User: The target is cytidylate kinase from Buchnera aphidicola: MINKIPVITIDGPSGVGKSTLSKIISDKLNWSLLESGKIYRLVACLALKENISIIEKNIINLLNNLDDSLIKKKNINFFYNSRNINIISEISSQLSVYPRVRKILLKKQRLMRCLPGLIAEGRDMGTVVFPDAVLKFFLNADLKVRVKRRMLELKKNGYHANFQELFAQMKNRDERDQNRLISPLCAAKNAIILDSTNMSLLEVFGVLMKYIIKKIKI

The starting design is a 64-residue minibinder: SLSFLDKYADELVERMKKYSGDSEEGLKNAIKELKEELEEEPDSEFLKEVVSLYESFYEEFYEN

Predicted starting complex, target first:
């Protein structure tokens, strides 16, 4: 048995179902949930609302004044609408390459680790934020499949999605995430890699739960 | 608690495969069928949890 609070990480690009799967898993385990992308989107929303230019110094000042309780909120829906959800995604991706921004957020993310355990989903949860996670997943699927899944997620939340626009945005995001110098999107060496191109998200959920049940033994 | 699912882990995976697909109607039909099974075995903790998992998935993926 380990001395540390257990962490399960779920990494991957947009549209592989990380948000859906992590929420259900955390609820069923009664574990805390870290959604790394929502934290970056929260910062992007605040920057947009306050008309703050997207340069590292200004974002650092924003983060130093940020109430940590906002990061822990289950539902971060500040200033979202059909038109700005895409720009918020773009700004959040830009913020994620700033080293000092990442360093401040690294500390804040690690503080969410608490008993009985943490489900952490994002892009670098198993490689950078929680390299000592007891179980690491990396989810992937073909871009077209991921676009379709993202469209359904947006529709559930009342947002409009155009297939071609979303395809282009997600393709650009994949390229940025894969090519960024700091914390590129890649699987941890000991991650369980699942390509869900030909699997339903329900099938993916079953596979994840099988590994979790066997590993965690709660 | 999910600890009792350890002995049912393979059956859980097989049920998730049986009702595969991302359609809302397909998932609604799966939940209906699982609830009918549960009515025939009302004391099955496994079936109760399977129905609960399917409902959680439906709510998270298709409901606002």
């Amino acid at each position: 048995m380990i001395n540390k609070i257990p962490v399960i990480t779920i990494d991957g690009p947009s549209g592989v179902g990380k948000s859906t799967l992590s929420k259900i898993i955390s609820d069923k385990l009664n574990w805390s949930l870290l959604e790394s992308g929502k934290i970056y989107r929260l910062v992007a929303c605040l920057a947009l609302k306050e008309n703050i230019s997207i340069i590292e110094k200004n974002i650092i000042n924003l983060l130093n004044n940020l109430d940590d309780s906002l990061i822990k909120k289950k539902n971060i829906n500040f200033f979202y609408n059909s038109r700005n959800i895409n720009i918020i995604s773009e700004i959040s991706s830009q913020l994620s390459v700033y080293p000092r921004v990442r360093k401040i957020l690294l500390k804040k993310q690690r503080l969410m680790r608490c008993l009985p355990g943490l489900i952490a989903e994002g892009r670098d949860m198993g490689t950078v934020v929680f390299p000592d996670a007891v179980l690491k997943f990396f989810l992937n699927a073909d871009l077209k499949v991921r676009v379709k899944r993202r469209m359904l997620e947006l529709k559930k939340n009342g947002y409009h999605a155009n297939f071609q626009e979303l395809f282009a945005q997600m393709k650009n995001r994949d390229e940025r995430d894969q090519n960024r110098l700091i914390s590129p999107l890649c699987a941890a060496k000991n991650a369980i890699i699942l390509d869900s191109t030909n699997m339903s998200l329900l099938e993916v959920f079953g596979v994840l739960m099988k590994y979790i049940i066997k590993k965690i033994k709660i | 608690s999910l600890s009792f699912l350890d002995k049912y882990a393979d059956e859980l995976v097989e049920r998730m495969k049986k009702y595969s697909g991302d359609s809302e109607e397909g998932l609604k039909n799966a939940i209906k069928e699982l609830k009918e099974e549960l009515e025939e075995e009302p004391d099955s903790e496994f079936l109760k949890e399977v129905v609960s998992l399917y409902e959680s998935f439906y709510e998270e993926f298709y409901e606002n």

Where does it sit?

Advisor: Binder helices 1 and 3 cover a mostly helical target patch, where hydrophobic I24, L201, L202, F205 and I213 lie among charged K23, K28, E203 and K210. Every structure and effect described here is computed, not measured.

User: With F61L, does the binder become less sticky toward the target?

Advisor: No, it is predicted to become far stickier. In helix 3, F61 rests against target T20 and L201, while leucine keeps only T20. Elsewhere, binder A9, V13 and S20 gain contacts, so the smaller side chain may let the whole binder settle better. This mutant becomes the parent sequence.

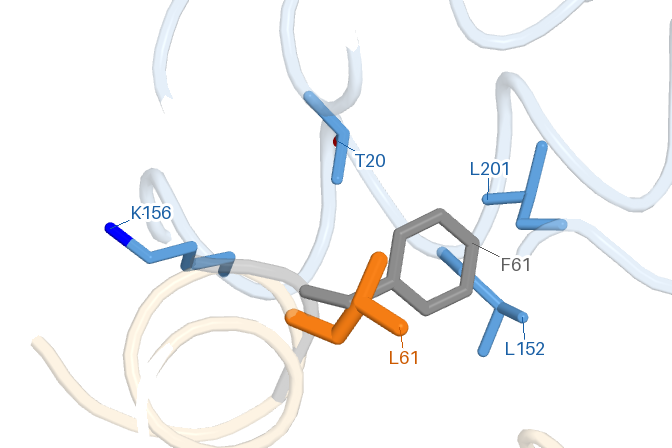
F61L beside target T20, L152, K156 and L201, with the old side chain gray, the new one orange and target residues blue. The close-ups each come from a single predicted structure, whose polar contacts are dashed; some don't hold up in repeat predictions, and the text doesn't count them.

User: Sort E63Y: stronger binder, weaker binder or no change?

Advisor: A much weaker binder, as modelled. Loop residue E63 grazes target K156, whereas tyrosine finds no stable partner. Losing a negative charge near that lysine may contribute. The parent keeps E63.

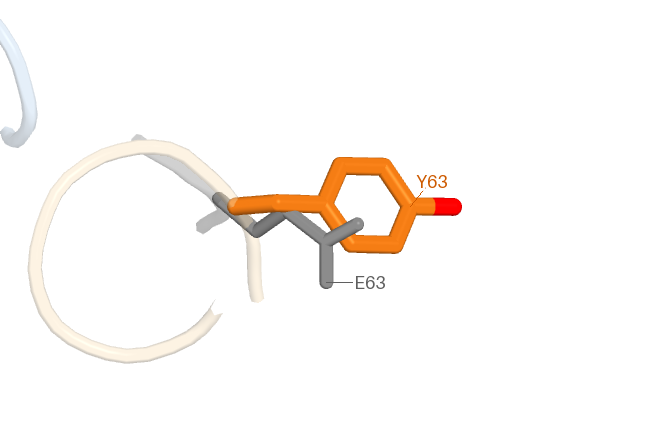
E63Y, with no target residue close enough to draw.

User: Assume D22E is introduced. Is binding predicted to drop?

Advisor: No, it is predicted to stay about level. This loop residue trades a hydrogen bond to the backbone of target L201 for contact with target S200. New contacts from binder M16 and K17 may offset the loss. D22 stays.

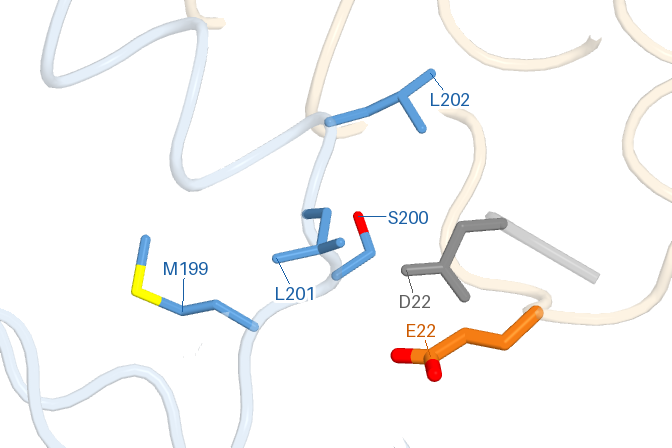
D22E beside target M199, S200, L201 and L202.

User: Where does M16F land relative to the parent sequence?

Advisor: Far below it in the predictions. In helix 1, M16 lies against target L202 and F205. The ring also reaches target E203 and G206, but binder S20 and D22 lose their hydrogen bonds. Its rigid bulk probably displaces that loop.

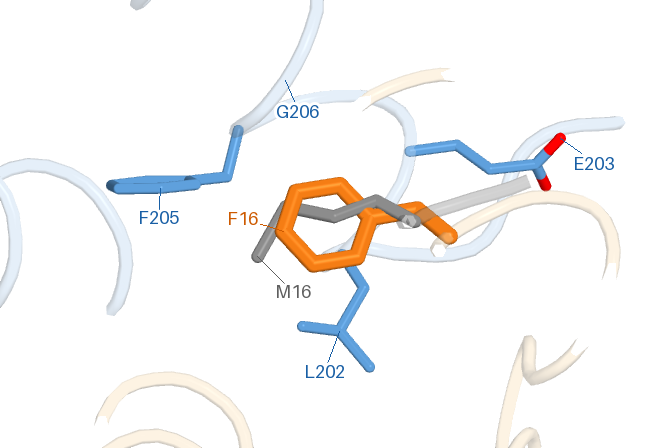
M16F among target L202, E203, F205 and G206.

User: L61V would impair recognition of the target. True?

Advisor: True, predicted recognition is impaired. Leucine sits against target T20, while valine only brushes T20 and K156. It seems too short to fill the space.

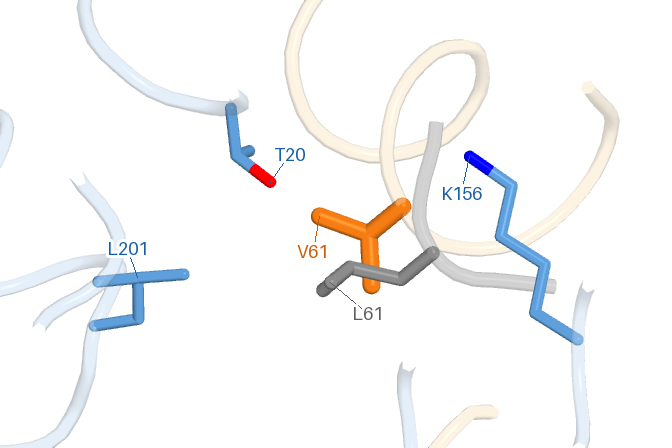
L61V near target T20, K156 and L201.

User: Which binds more tightly, the L61K mutant or the parent?

Advisor: The parent, by a wide predicted margin. Lysine hardly reaches target T20, and its positive charge may be unwelcome near target K156. L61 is retained.

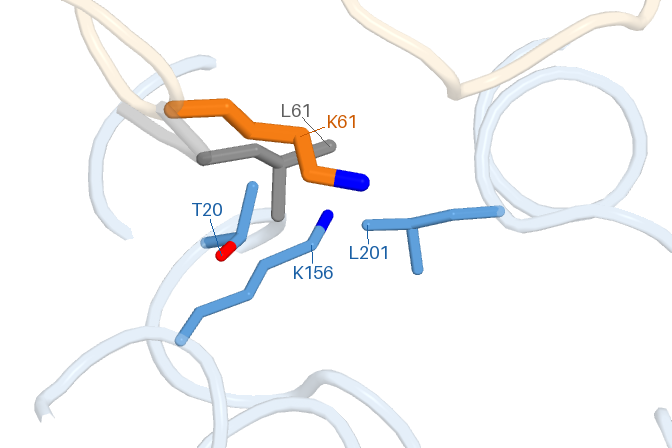
L61K near target T20, K156 and L201.

User: Does M16I make the binder less sticky?

Advisor: Yes, it is predicted to be less sticky. Isoleucine keeps target L202 but exchanges target F205 for E203. Methionine's flexible, unbranched chain appears better suited to this hydrophobic spot, and it stays.

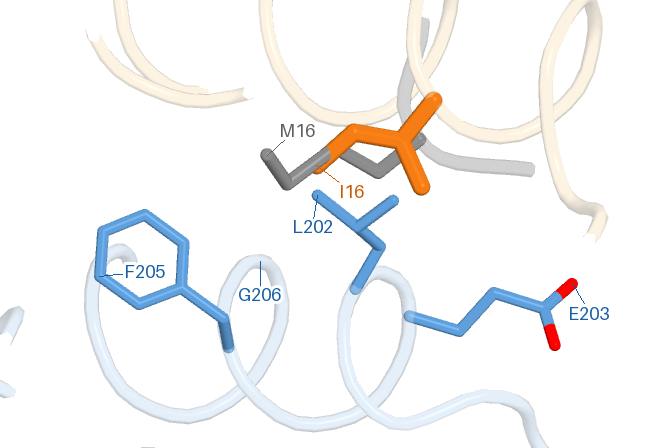
M16I among target L202, E203, F205 and G206.

User: Is the D22L mutant stronger, weaker or unchanged?

Advisor: Weaker, according to the prediction. Leucine touches target S200, L201 and L202, but its side chain cannot make aspartate's hydrogen bond. Binder S20 also loses its bond to target S200. In this parent, the added packing apparently fails to cover those losses.

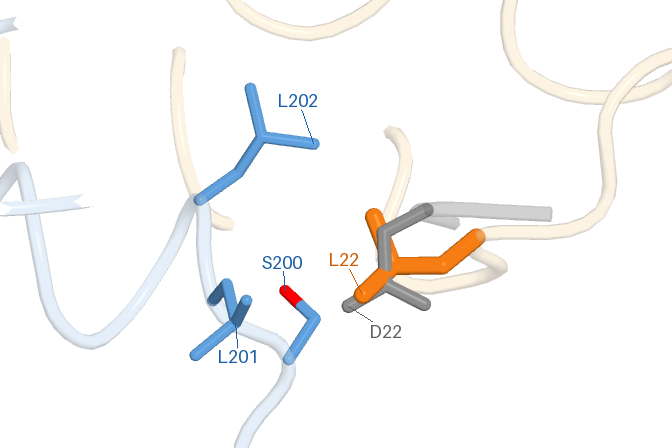
D22L beside target S200, L201 and L202.

User: Suppose L5M is made. Is binding expected to drop?

Advisor: Yes, it is expected to drop. Both side chains meet target I213 from helix 1, so the local contact does not explain it. Binder S20, D22 and L27 all lose contacts, which suggests a shift in how the binder sits.

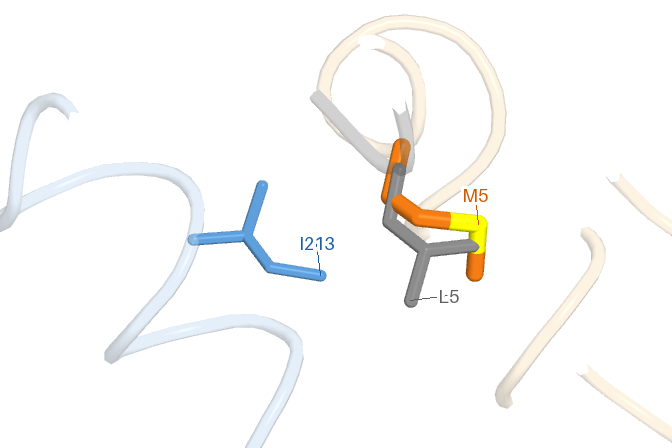
L5M next to target I213.

User: Where does L27K fall against the parent?

Advisor: Far below it, as computed. L27 in helix 2 leans on target L202. The mutant cannot be placed reliably on the target, so its contacts are unknown. A charge in this hydrophobic position could disturb the interface or the binder's own fold.

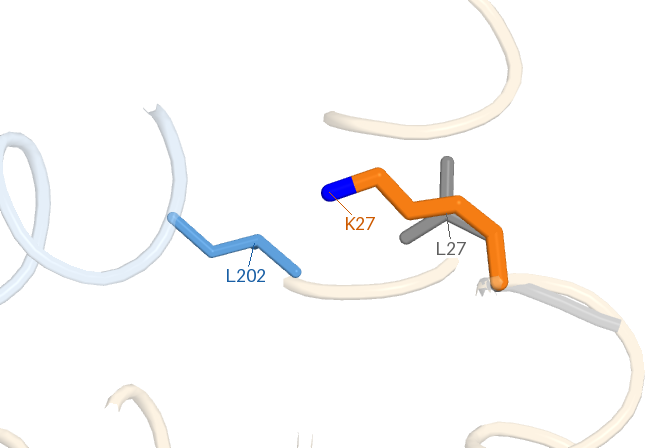
L27K next to target L202.

User: True or false: G21F would impair recognition?

Advisor: True, and the predicted loss is large. Loop residue G21 only skims target L202. Phenylalanine presses against it, but binder A9 and V13 lose target K210, and binder S20 loses its hydrogen bond. Making room for the ring may pull helix 1 out of position.

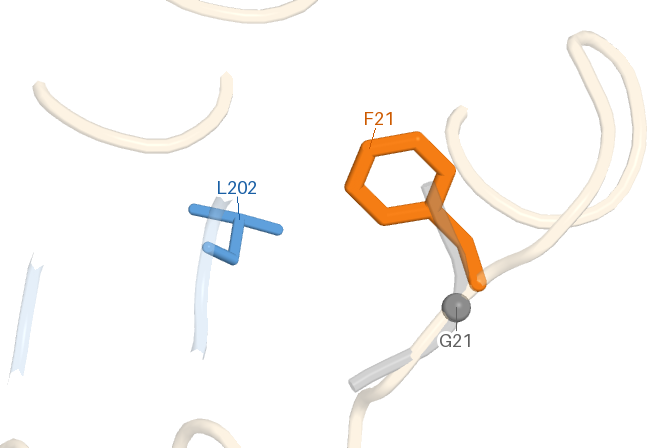
G21F next to target L202.

User: Compare E49F with the parent: which binds more tightly?

Advisor: The E49F mutant, by prediction. In helix 3, a salt bridge to target K28 gives way to packing against the same lysine. Binder S3, M16 and K17 gain contacts, while a few others lapse. An exposed salt bridge is often worth little, and covering lysine's hydrocarbon stem may be worth more. This mutant becomes the parent sequence.

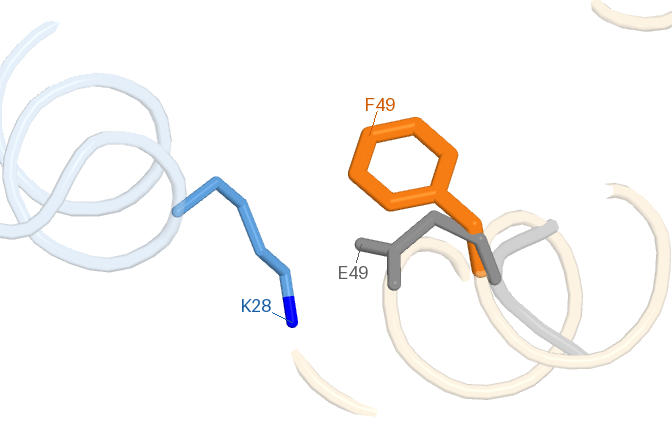
E49F beside target K28.

User: With D6E, is the binder less sticky?

Advisor: No, it is modelled as about equally sticky. In helix 1, the longer glutamate rests on target I213, which aspartate only grazes, but the backbone hydrogen bond between binder S3 and target I218 disappears. The two changes may cancel, and D6 stays.

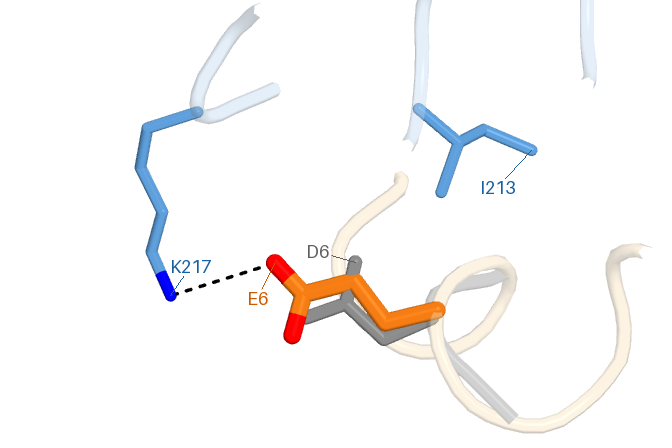
D6E near target I213 and K217.

User: Which bin does G21D go in: stronger, weaker or no change?

Advisor: Stronger in predicted binding. Glycine has no steady target contact in this parent, and aspartate merely brushes target L202, so direct contact explains little. Binder S20 regains its hydrogen bond to target S200, and binder A9 and M16 regain target K210 and F205, respectively, though other contacts go. Aspartate may favor a useful loop shape. The edit joins the parent sequence.

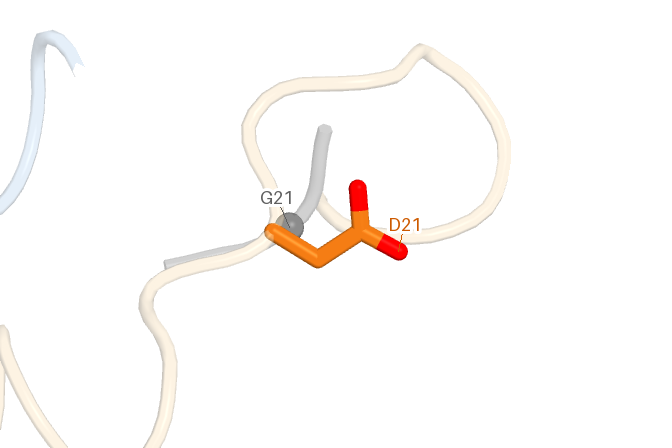
G21D, with no target residue near enough to show.

User: If L53I is introduced, is binding predicted to fall?

Advisor: No, it is predicted to hold roughly steady. Both isomers contact target F205 from helix 3, and isoleucine adds target K28. Either seems to supply enough hydrophobic surface. L53 is kept.

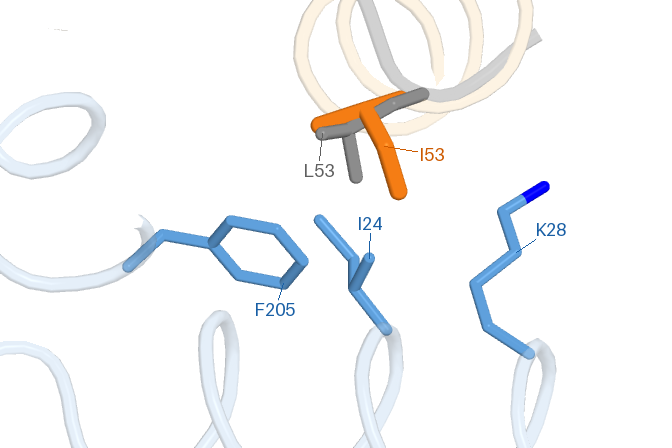
L53I among target I24, K28 and F205.

User: Where does D22F land relative to the parent sequence?

Advisor: About on par in the predictions, so D22 remains. Phenylalanine gives up the hydrogen bond to target L201 and spreads over target S200, L201 and L202. Leucine touches the same residues yet falls behind its own parent. The broader ring may compensate better, or the parent, now carrying F49 and D21, may be more tolerant.

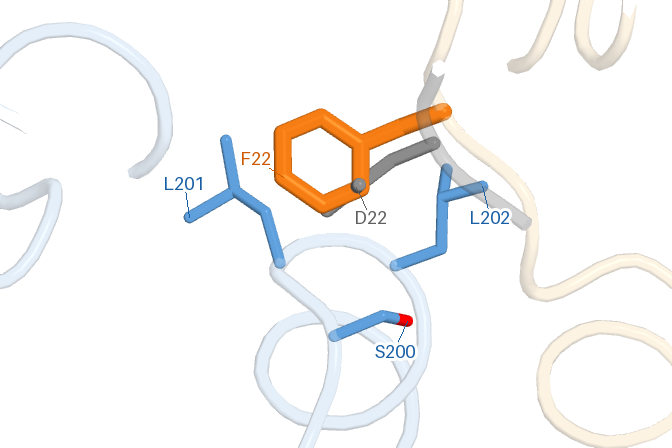
D22F beside target S200, L201 and L202.

User: Which design ranks highest overall?

Advisor: The one carrying F61L, E49F and G21D, which has a confidently modelled interface and is predicted to bind far better than the start: SLSFLDKYADELVERMKKYSDDSEEGLKNAIKELKEELEEEPDSEFLKFVVSLYESFYEELYEN

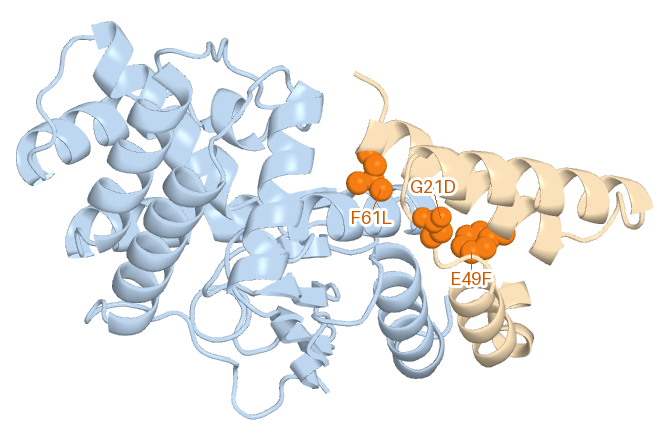
The final complex, with the target pale blue, the binder pale orange and the side chains changed by F61L, E49F and G21D as orange spheres.

User: What does this target want from a binder?

Advisor: The predictions favor a hydrophobic center, with binder M16, L27, L53, Y54 and F57 covering target L202 and F205. Around it, binder D10 and E60 form salt bridges with target K210 and K23, respectively, and binder S52 and S56 hydrogen-bond to target K28. Of these binder positions, only 16, 27 and 53 are varied, so the other roles rest on modelled contacts alone.

On the binder, the predictions prefer leucine at 5, 27 and 61, flexible methionine at 16, phenylalanine at 49, aspartate at 21 and glutamate at 63. They tolerate either acid at 6 and either leucine or isoleucine at 53. Position 22 accepts aspartate, glutamate or phenylalanine in the parents tried, while leucine fares worse.

They disfavor aromatic rings at binder positions 16, 21, 61 and 63, lysine at 27 or 61, β-branched side chains at 16 or 61, and methionine at 5. Extra contact at one position is no guarantee of better predicted binding, especially when the binder loop beside target S200 and L201 loses its hydrogen bonds in exchange.